The target is a tetratricopeptide repeat protein from Cyanophyceae.

Target sequence, possibly one domain of the protein: AIKINPNYSDAYYNWGNARSTLGDKKGAIEDYSQAIKINPNYSDAYYNWGNARSTLGDKKGAIEDFQKAADLYKKQGKTADYTDAINRVKKLQ

Starting nanobody, numbered sequentially rather than by an antibody scheme: QVQLVESGGGSVQAGGSLRLSCAASGSISNIVRLAWFRQAPGKGREGVAVIDGRPFYRDAVKGRFTISQDNAKNTLYLQMNSLKPEDTAMYYCAAQTSSSIGPIGEDDRSMDYWGQGTQVTVSS

Predicted structure:
């Protein structure tokens, strides 16, 4: 089993991005889940989780992920990212 | 600005080996991720291997390809063993800088700089 270090949420996020880039969407989801477990306010991880679930055909799950990302982006003052996440939700509905 | 130059491509019979190199120059201190991509004729470009703290590989190349880097020479490598005809493609080196860290969209916009590519042709 991989040893989890609480300071490593960014590492799991980056590993998820690497696996997503390589086409391993299921592996990417596992990594994003670990990043979120370590940091529940990790807005970019929710966004990329939504991308992976959308690619795998899970529209409802992807909508939930993008909505969560949007909520976090708004709280963080990241207006452009918020708008992009909301547009993703609209495209899936 | 970052420049990436690939070399080491060529023609080889199935089962053979090649080692690709990617020399990086310019403002390389901002590079946070390096990767190899490939594109076969008539197909989309796909990621092959990524190095980011540790190596990651596309399933089709796992156990056959090894990504590595030599920081002293600012060079990224791809050791390609047990080559198959389906590995035939133009291979590109790519780099992501710190200014592009953020969510990956459905378009693969994570890589800021691309080399011009080196051809790998594997005959049966």
């Amino acid at each position: 089993a991989i040893k989890i270090n609480p300071n490593y949420s960014d590492a799991y996020y980056n590993w998820g991005n690497a696996r997503s880039t390589l086409g391993d969407k299921k592996g990417a989801i596992e990594d994003y889940s670990q990043a979120i477990k370590i940091n529940p306010n990790y807005s970019d991880a929710y966004y990329n989780w939504g991308n992976a679930r959308s690619t795998l055909g899970d529209k409802k799950g992807a909508i939930e992920d993008f909505q969560k990302a949007a909520d976090l982006y708004k709280k963080q003052g990241k207006t452009a990212d918020y708008t992009d996440a909301i547009n993703r939700v609209k495209k899936l509905q | 600005q970052v420049q990436l130059v690939e070399s080491g491509g060529g023609s080889v019979q199935a089962g053979g080996s090649l080692r690709l190199s990617c020399a990086a120059s310019g403002s390389i201190s901002n590079i946070v991720r390096l990767a190899w991509f490939r594109q076969a004729p008539g197909k989309g470009r796909e990621g092959v291997a990524v190095i980011d703290g540790r190596p990651f590989y596309r399933d089709a190349v796992k156990g056959r390809f090894t990504i590595s880097q030599d920081n002293a020479k600012n060079t990224l490598y791809l050791q390609m063993n047990s080559l198959k005809p389906e590995d035939t493609a133009m291979y590109y080196c790519a780099a992501q800088t710190s200014s592009s860290i953020g969510p990956i969209g459905e378009d693969d916009r994570s890589m800021d700089y691309w080399g011009q590519g080196t051809q790998v042709t594997v005959s049966s």

All structures here are model-generated, and the effects on binding are predicted from them rather than measured.

What does V50F/Y57I/D108T do to the starting nanobody? The modelled interface deteriorates. The binder's V50, in CDR2, rests against the target's A18 and L22, while its Y57 and D108 only graze target L22 and T21, respectively. Phenylalanine may be too bulky for the valine's place, but this design cannot be positioned reliably, so that is an inference. The starting nanobody remains the parent sequence, the best so far and the base for further edits.

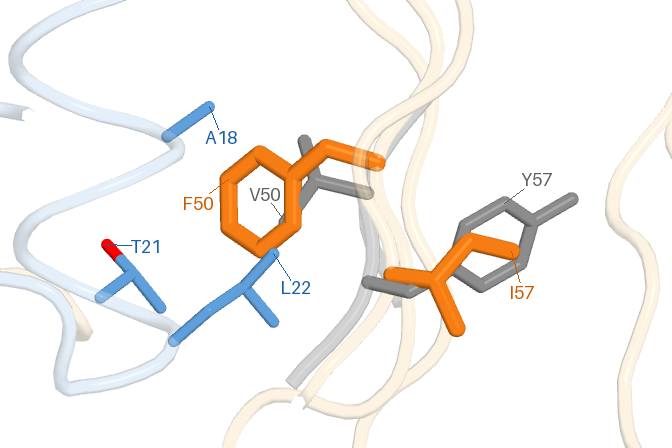
V50F and Y57I beside target A18, T21 and L22, with old side chains in gray, new ones in orange and target residues in blue. Only one of the repeated predictions is pictured each time, with dashes for its possible hydrogen bonds; the description keeps to bonds found in a majority of the models.

How does F56W/R58I fare in CDR2? It scores below the parent sequence. The binder's F56 lies across target W15, A18 and R19, and its R58 hydrogen-bonds to the backbone of target L22. An isoleucine side chain cannot make that bond, and tryptophan needs more room than phenylalanine. Either could matter, and no dependable structure emerges to separate them.

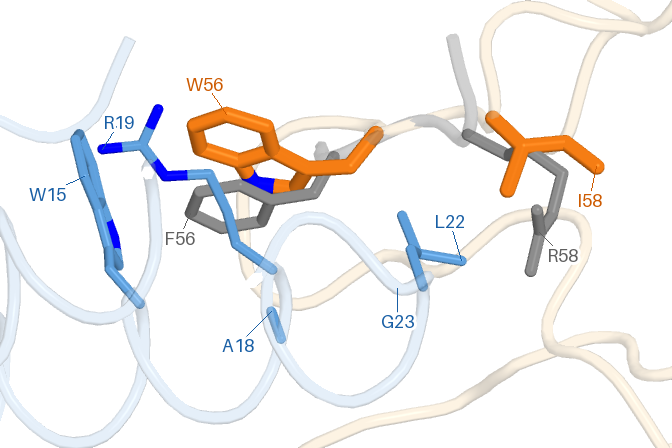
F56W and R58I with target W15, A18, R19, L22 and G23.

What about F56D/G102S? Predicted affinity is lower, and the binder's placement is uncertain. Aspartate puts a small, charged group where an aromatic ring covered target W15 and A18, probably a poor match for that nonpolar surface. The other edit adds a side chain to the binder's G102 in CDR3, whose backbone hydrogen-bonds to target Y13, so it may share the blame.

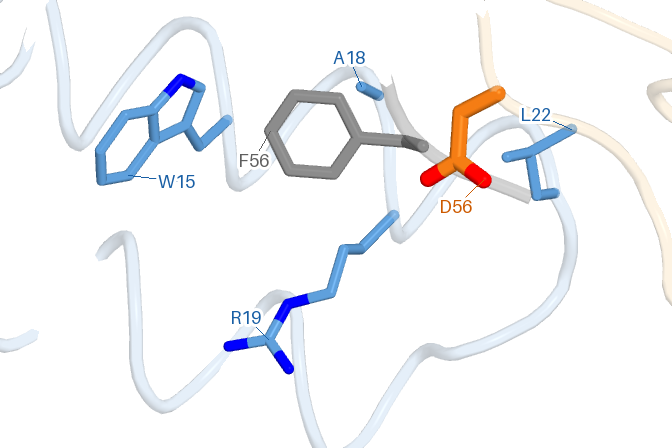
F56D next to target W15, A18, R19 and L22.

Does Y57F/G102L/E106S help? No, the design scores below the parent sequence and has no clear binding geometry. Y57F removes a hydroxyl at the edge of the interface, and G102L puts a bulky side chain on the glycine next to target Y13. E106S, also in CDR3, removes the charge behind a salt bridge with target R88. Both CDR3 edits are plausible costs.

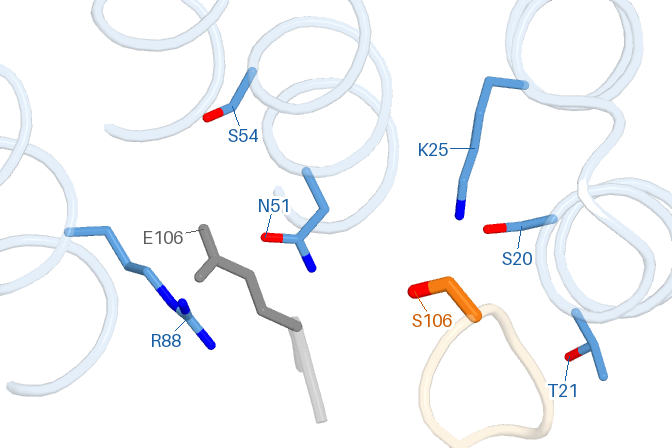
E106S laid onto the parent sequence's pose, with target S20, T21, K25, N51, S54 and R88.

What happens with R54W/P103V? The modelled interface deteriorates. In the parent sequence, R54 of CDR2 leans on target W15, and P103 of CDR3 sits against target D44 and Y47. Arginine often pairs well with aromatic rings, and proline restrains a loop, so both edits may give up something useful. The new contacts are too uncertain to read.

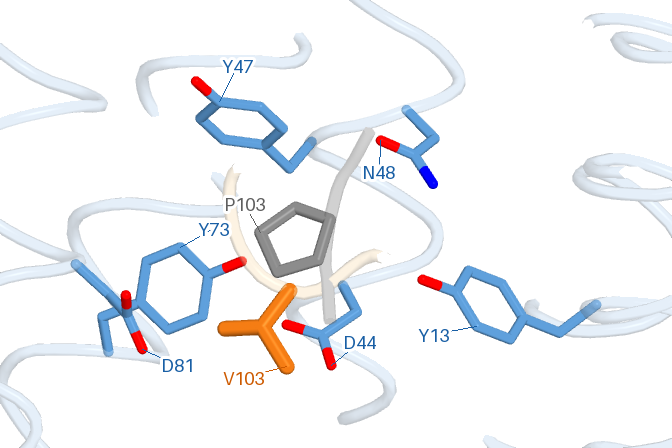
P103V among target Y13, D44, Y47, N48, Y73 and D81.

Where does I28T/G53D lead? Predicted affinity is higher, and this design becomes the parent sequence. The binder's G53 had no lasting contact, whereas D53 hydrogen-bonds to target W15, whose ring NH is a natural partner for a carboxylate. The binder's R33 also gains a hydrogen bond to the backbone of target N14. Position 28, in CDR1, has no stable contact before or after, making G53D the likelier contributor, though neither edit is tested alone.

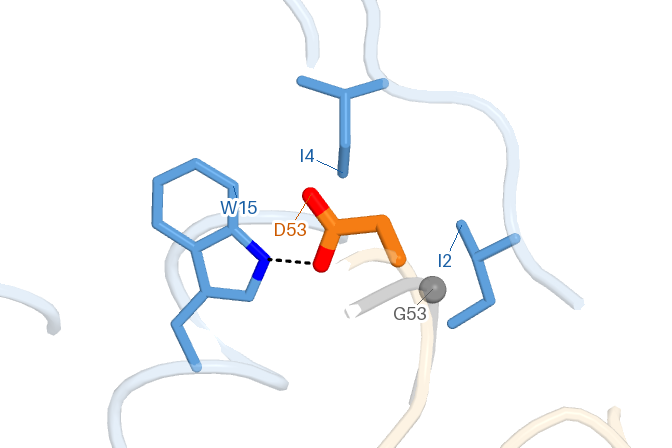
G53D near target I2, I4 and W15.

How does the new parent sequence respond to D53N/G102D? Its modelled interface deteriorates sharply, leaving no trustworthy placement. D53N takes the charge off the binder's hydrogen-bond partner for target W15. G102D adds both charge and bulk beside target Y13, where the loop may depend on glycine's small size or flexibility.

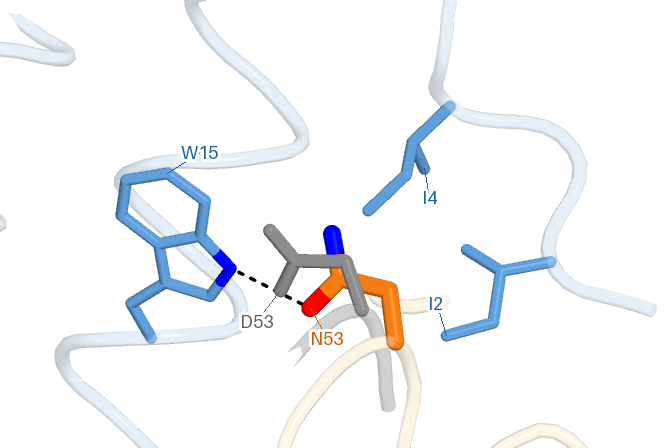
D53N with target I2, I4 and W15.

What comes of I31Y/F56M/P103A? The design scores about level with the parent sequence and is not carried forward. The binder's M56 lies against target W15, R19 and L22, suggesting that a flexible nonpolar chain can stand in for the ring. Its A103 only brushes target Y13 and N48, but neighboring I104 picks up target Y47. Position 31 in CDR1 stays unengaged. The binder also loses V50's contact with target A18 and the hydrogen bonds from D53 and R58, so the contacts do not fully explain the even result.

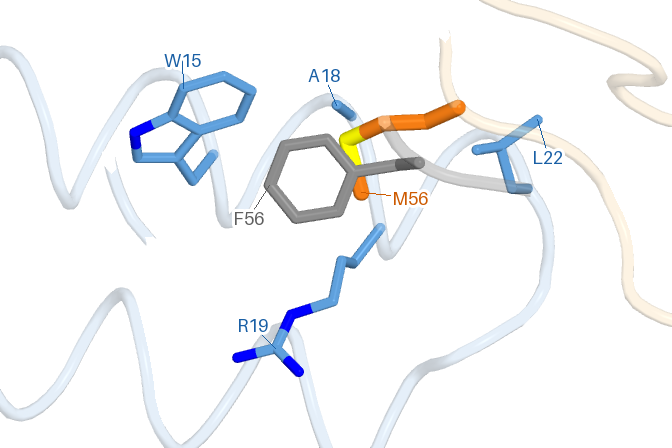
F56M beside target W15, A18, R19 and L22.

Is I31Y/I101S/G102Y a useful combination? Its predicted affinity is lower. In the parent sequence, I31 has no regular partner and I101 only skims target Y13 and D44, while G102 makes its backbone bond to target Y13. A large ring in place of that glycine is a reasonable suspect, but the design yields no reliable structure to check.

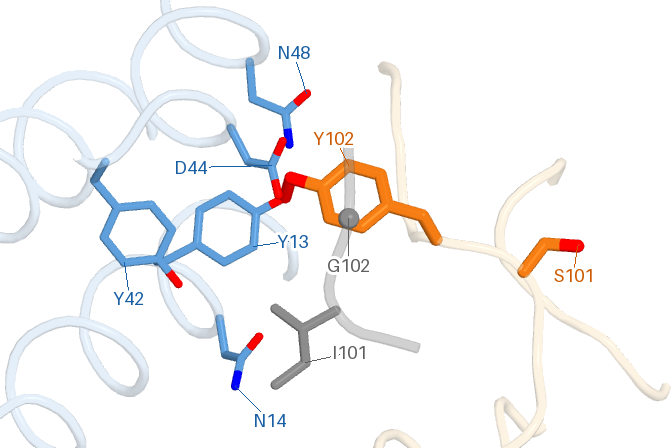
G102Y and I101S near target Y13, N14, Y42, D44 and N48.

What is the effect of R33V/D52N/G105S? The modelled interface improves, and all three edits join the parent sequence. The contacts offer little explanation. In CDR1, V33 gives up arginine's bond to the backbone of target N14, and in CDR3, S105 loses glycine's faint contacts with target Y47, N48 and N51. In CDR2, N52 lightly touches target N14, W15 and A18, where aspartate grazed only N14. Neutral side chains may simply be easier to accommodate beside this uncharged patch.

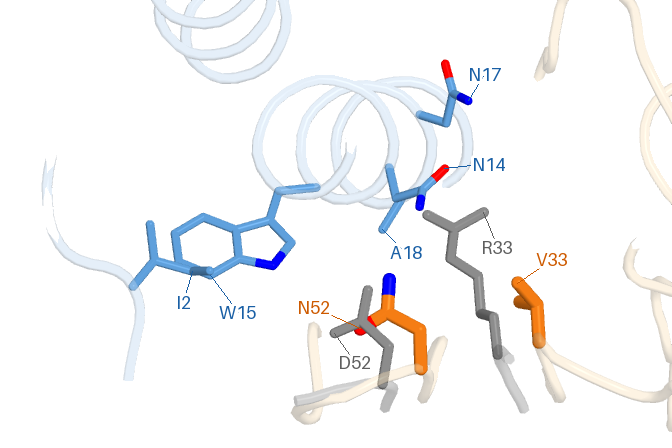
D52N and R33V with target I2, N14, W15, N17 and A18.

What if V33R/I101R restores one arginine and adds another? The design scores below the parent sequence. The binder's R33 hydrogen-bonds to target N14, and its R101 lies against target Y47 and D81, forming salt bridges with target D81 and D84. Neither position had a stable contact in the parent sequence. The binder also shifts, moving its P103 from target Y47 to N17. These contacts look attractive and do not account for the decline.

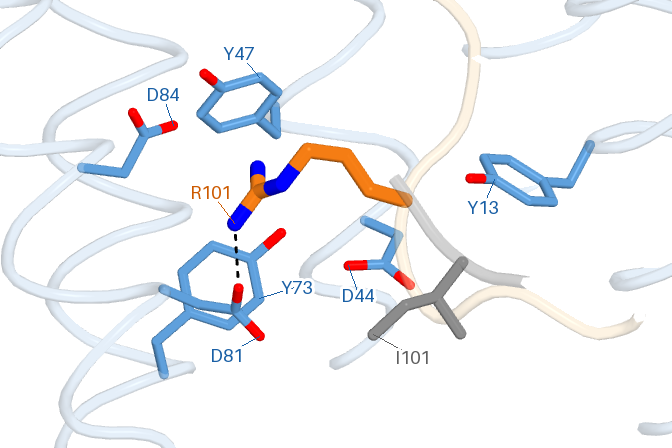
I101R among target Y13, D44, Y47, Y73, D81 and D84.

And V33R/I101R/I104F? Predicted affinity is far lower than for the parent sequence. Where the binder's I104 rested on target N17, F104 lies against target N48 and makes backbone hydrogen bonds to target N48 and N51. Binder R33 again bonds to target N14, but R101 scarcely reaches target D44, and R54 leaves target W15. Only I104F separates this design from the previous one, so it appears responsible for the extra drop, perhaps because the larger ring reseats CDR3.

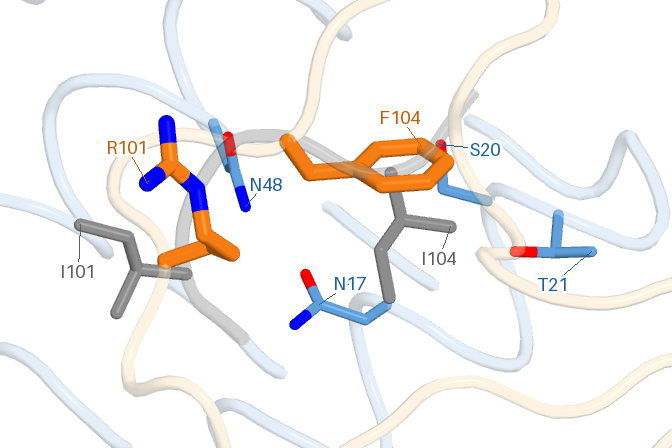
I104F and I101R with target N17, S20, T21 and N48.

Does D53T/E106D make a difference? Yes, the modelled interface deteriorates. The binder's T53 keeps only a glancing contact with target W15 in place of aspartate's hydrogen bond. Position 106 has no persistent target contact here as either glutamate or aspartate, which points to the lost bond as the more likely cause.

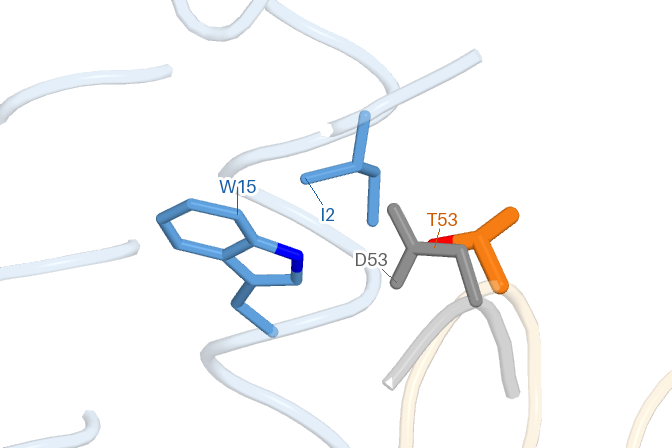
D53T beside target I2 and W15.

How does V50I/R58I compare? It scores far below the parent sequence and cannot be placed with confidence. The binder's V50 nestles among target A18, T21 and L22, where even one more carbon might cause crowding. R58I again removes the side chain that bonds to the backbone of target L22. Both enlargements of V50 and both uses of R58I accompany a decline, though always alongside other edits.

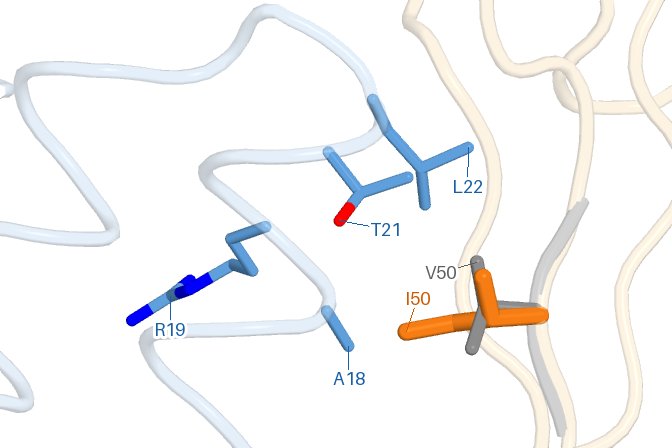
V50I laid onto the parent sequence's pose, with target A18, R19, T21 and L22.

What does I101R/M111K bring to CDR3? Predicted affinity is much higher, making this the new parent sequence. Unlike the unengaged I101, the binder's R101 forms salt bridges with target D44 and D81 and a backbone hydrogen bond to target Y13. The acidic pair presumably outweighs repulsion from the target's nearby K78. The binder shifts, so its P103 trades target Y47 for N17 and S20, and its I104 backbone bonds to target T21.

Neither M111 nor K111 holds a contact with the target. Still, I101R accompanied a decline when paired with V33R, so it cannot take the credit alone. Keeping V33, adding K111 or both may let the loop seat the arginine favorably.

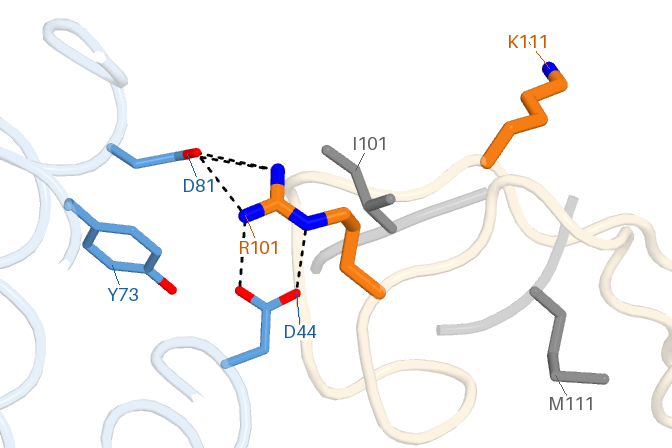
I101R and M111K with target D44, Y73 and D81.

How does G102P/E106S turn out? The modelled interface deteriorates markedly. In the parent sequence, E106 now hydrogen-bonds to target S20 and forms a salt bridge with target K25, and serine keeps neither interaction. The binder's G102 lightly touched target Y13, N17 and N48, while P102 brushes only N48. Binder R101 loses its backbone bond to target Y13, and D53 and R54 no longer press against target W15. A stiffer loop, a lost charge pair or both may unsettle the wider interface.

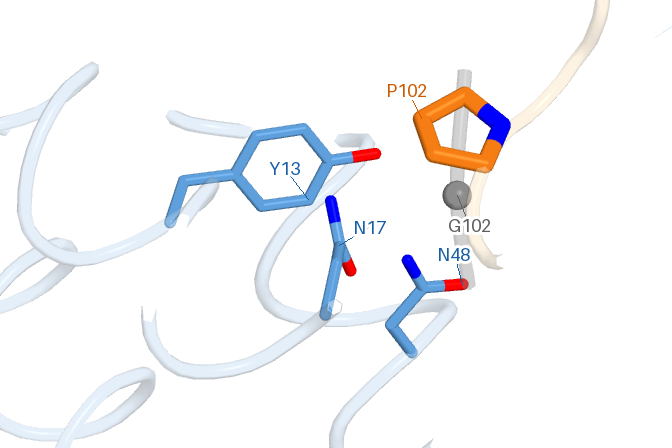
G102P near target Y13, N17 and N48.

The best design overall carries I28T/R33V/D52N/G53D/I101R/G105S/M111K, and its predicted affinity is far higher than the starting nanobody's, with a confidently modelled interface.

Final sequence: QVQLVESGGGSVQAGGSLRLSCAASGSTSNIVVLAWFRQAPGKGREGVAVINDRPFYRDAVKGRFTISQDNAKNTLYLQMNSLKPEDTAMYYCAAQTSSSRGPISEDDRSKDYWGQGTQVTVSS

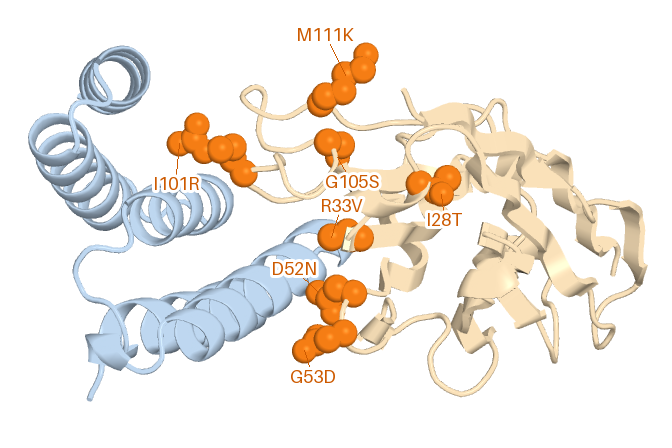
The whole final complex, with the target in pale blue, the binder in pale orange and side chains that differ from the start as orange spheres.

The predictions favor a binder that covers the target helix from N14 to L22 with nonpolar side chains edged by hydrogen bonds. Framework F37 meets target T21, a compact V50 fits among target A18, T21 and L22, and F56 spans target W15, A18 and R19, with methionine a possible substitute. Binder D53 accepts a hydrogen bond from target W15 while R54 lies against the ring, and binder N52 and R58 bond to the target backbone at N14 and L22.

In CDR3, the predictions favor complementary charges. The binder's R101 and R109 both pair with target D44 and D81, with R109 also contacting target Y47 and Y73. Its acidic E106 engages target K25 and S20, and D107 hydrogen-bonds to target N48. Between the arginine at 101 and these acids, P103 rests on target N17 and S20, and the I104 backbone bonds to target T21.

The modelled results argue against extra bulk at binder positions 50 and 104, aspartate at 56, a return to arginine at 33 alongside R101, and giving up D53, R58 or E106. They also favor keeping G102, since every design that replaces it scores below its parent sequence. Because the edits come in groups, most of these preferences are inferences about single positions.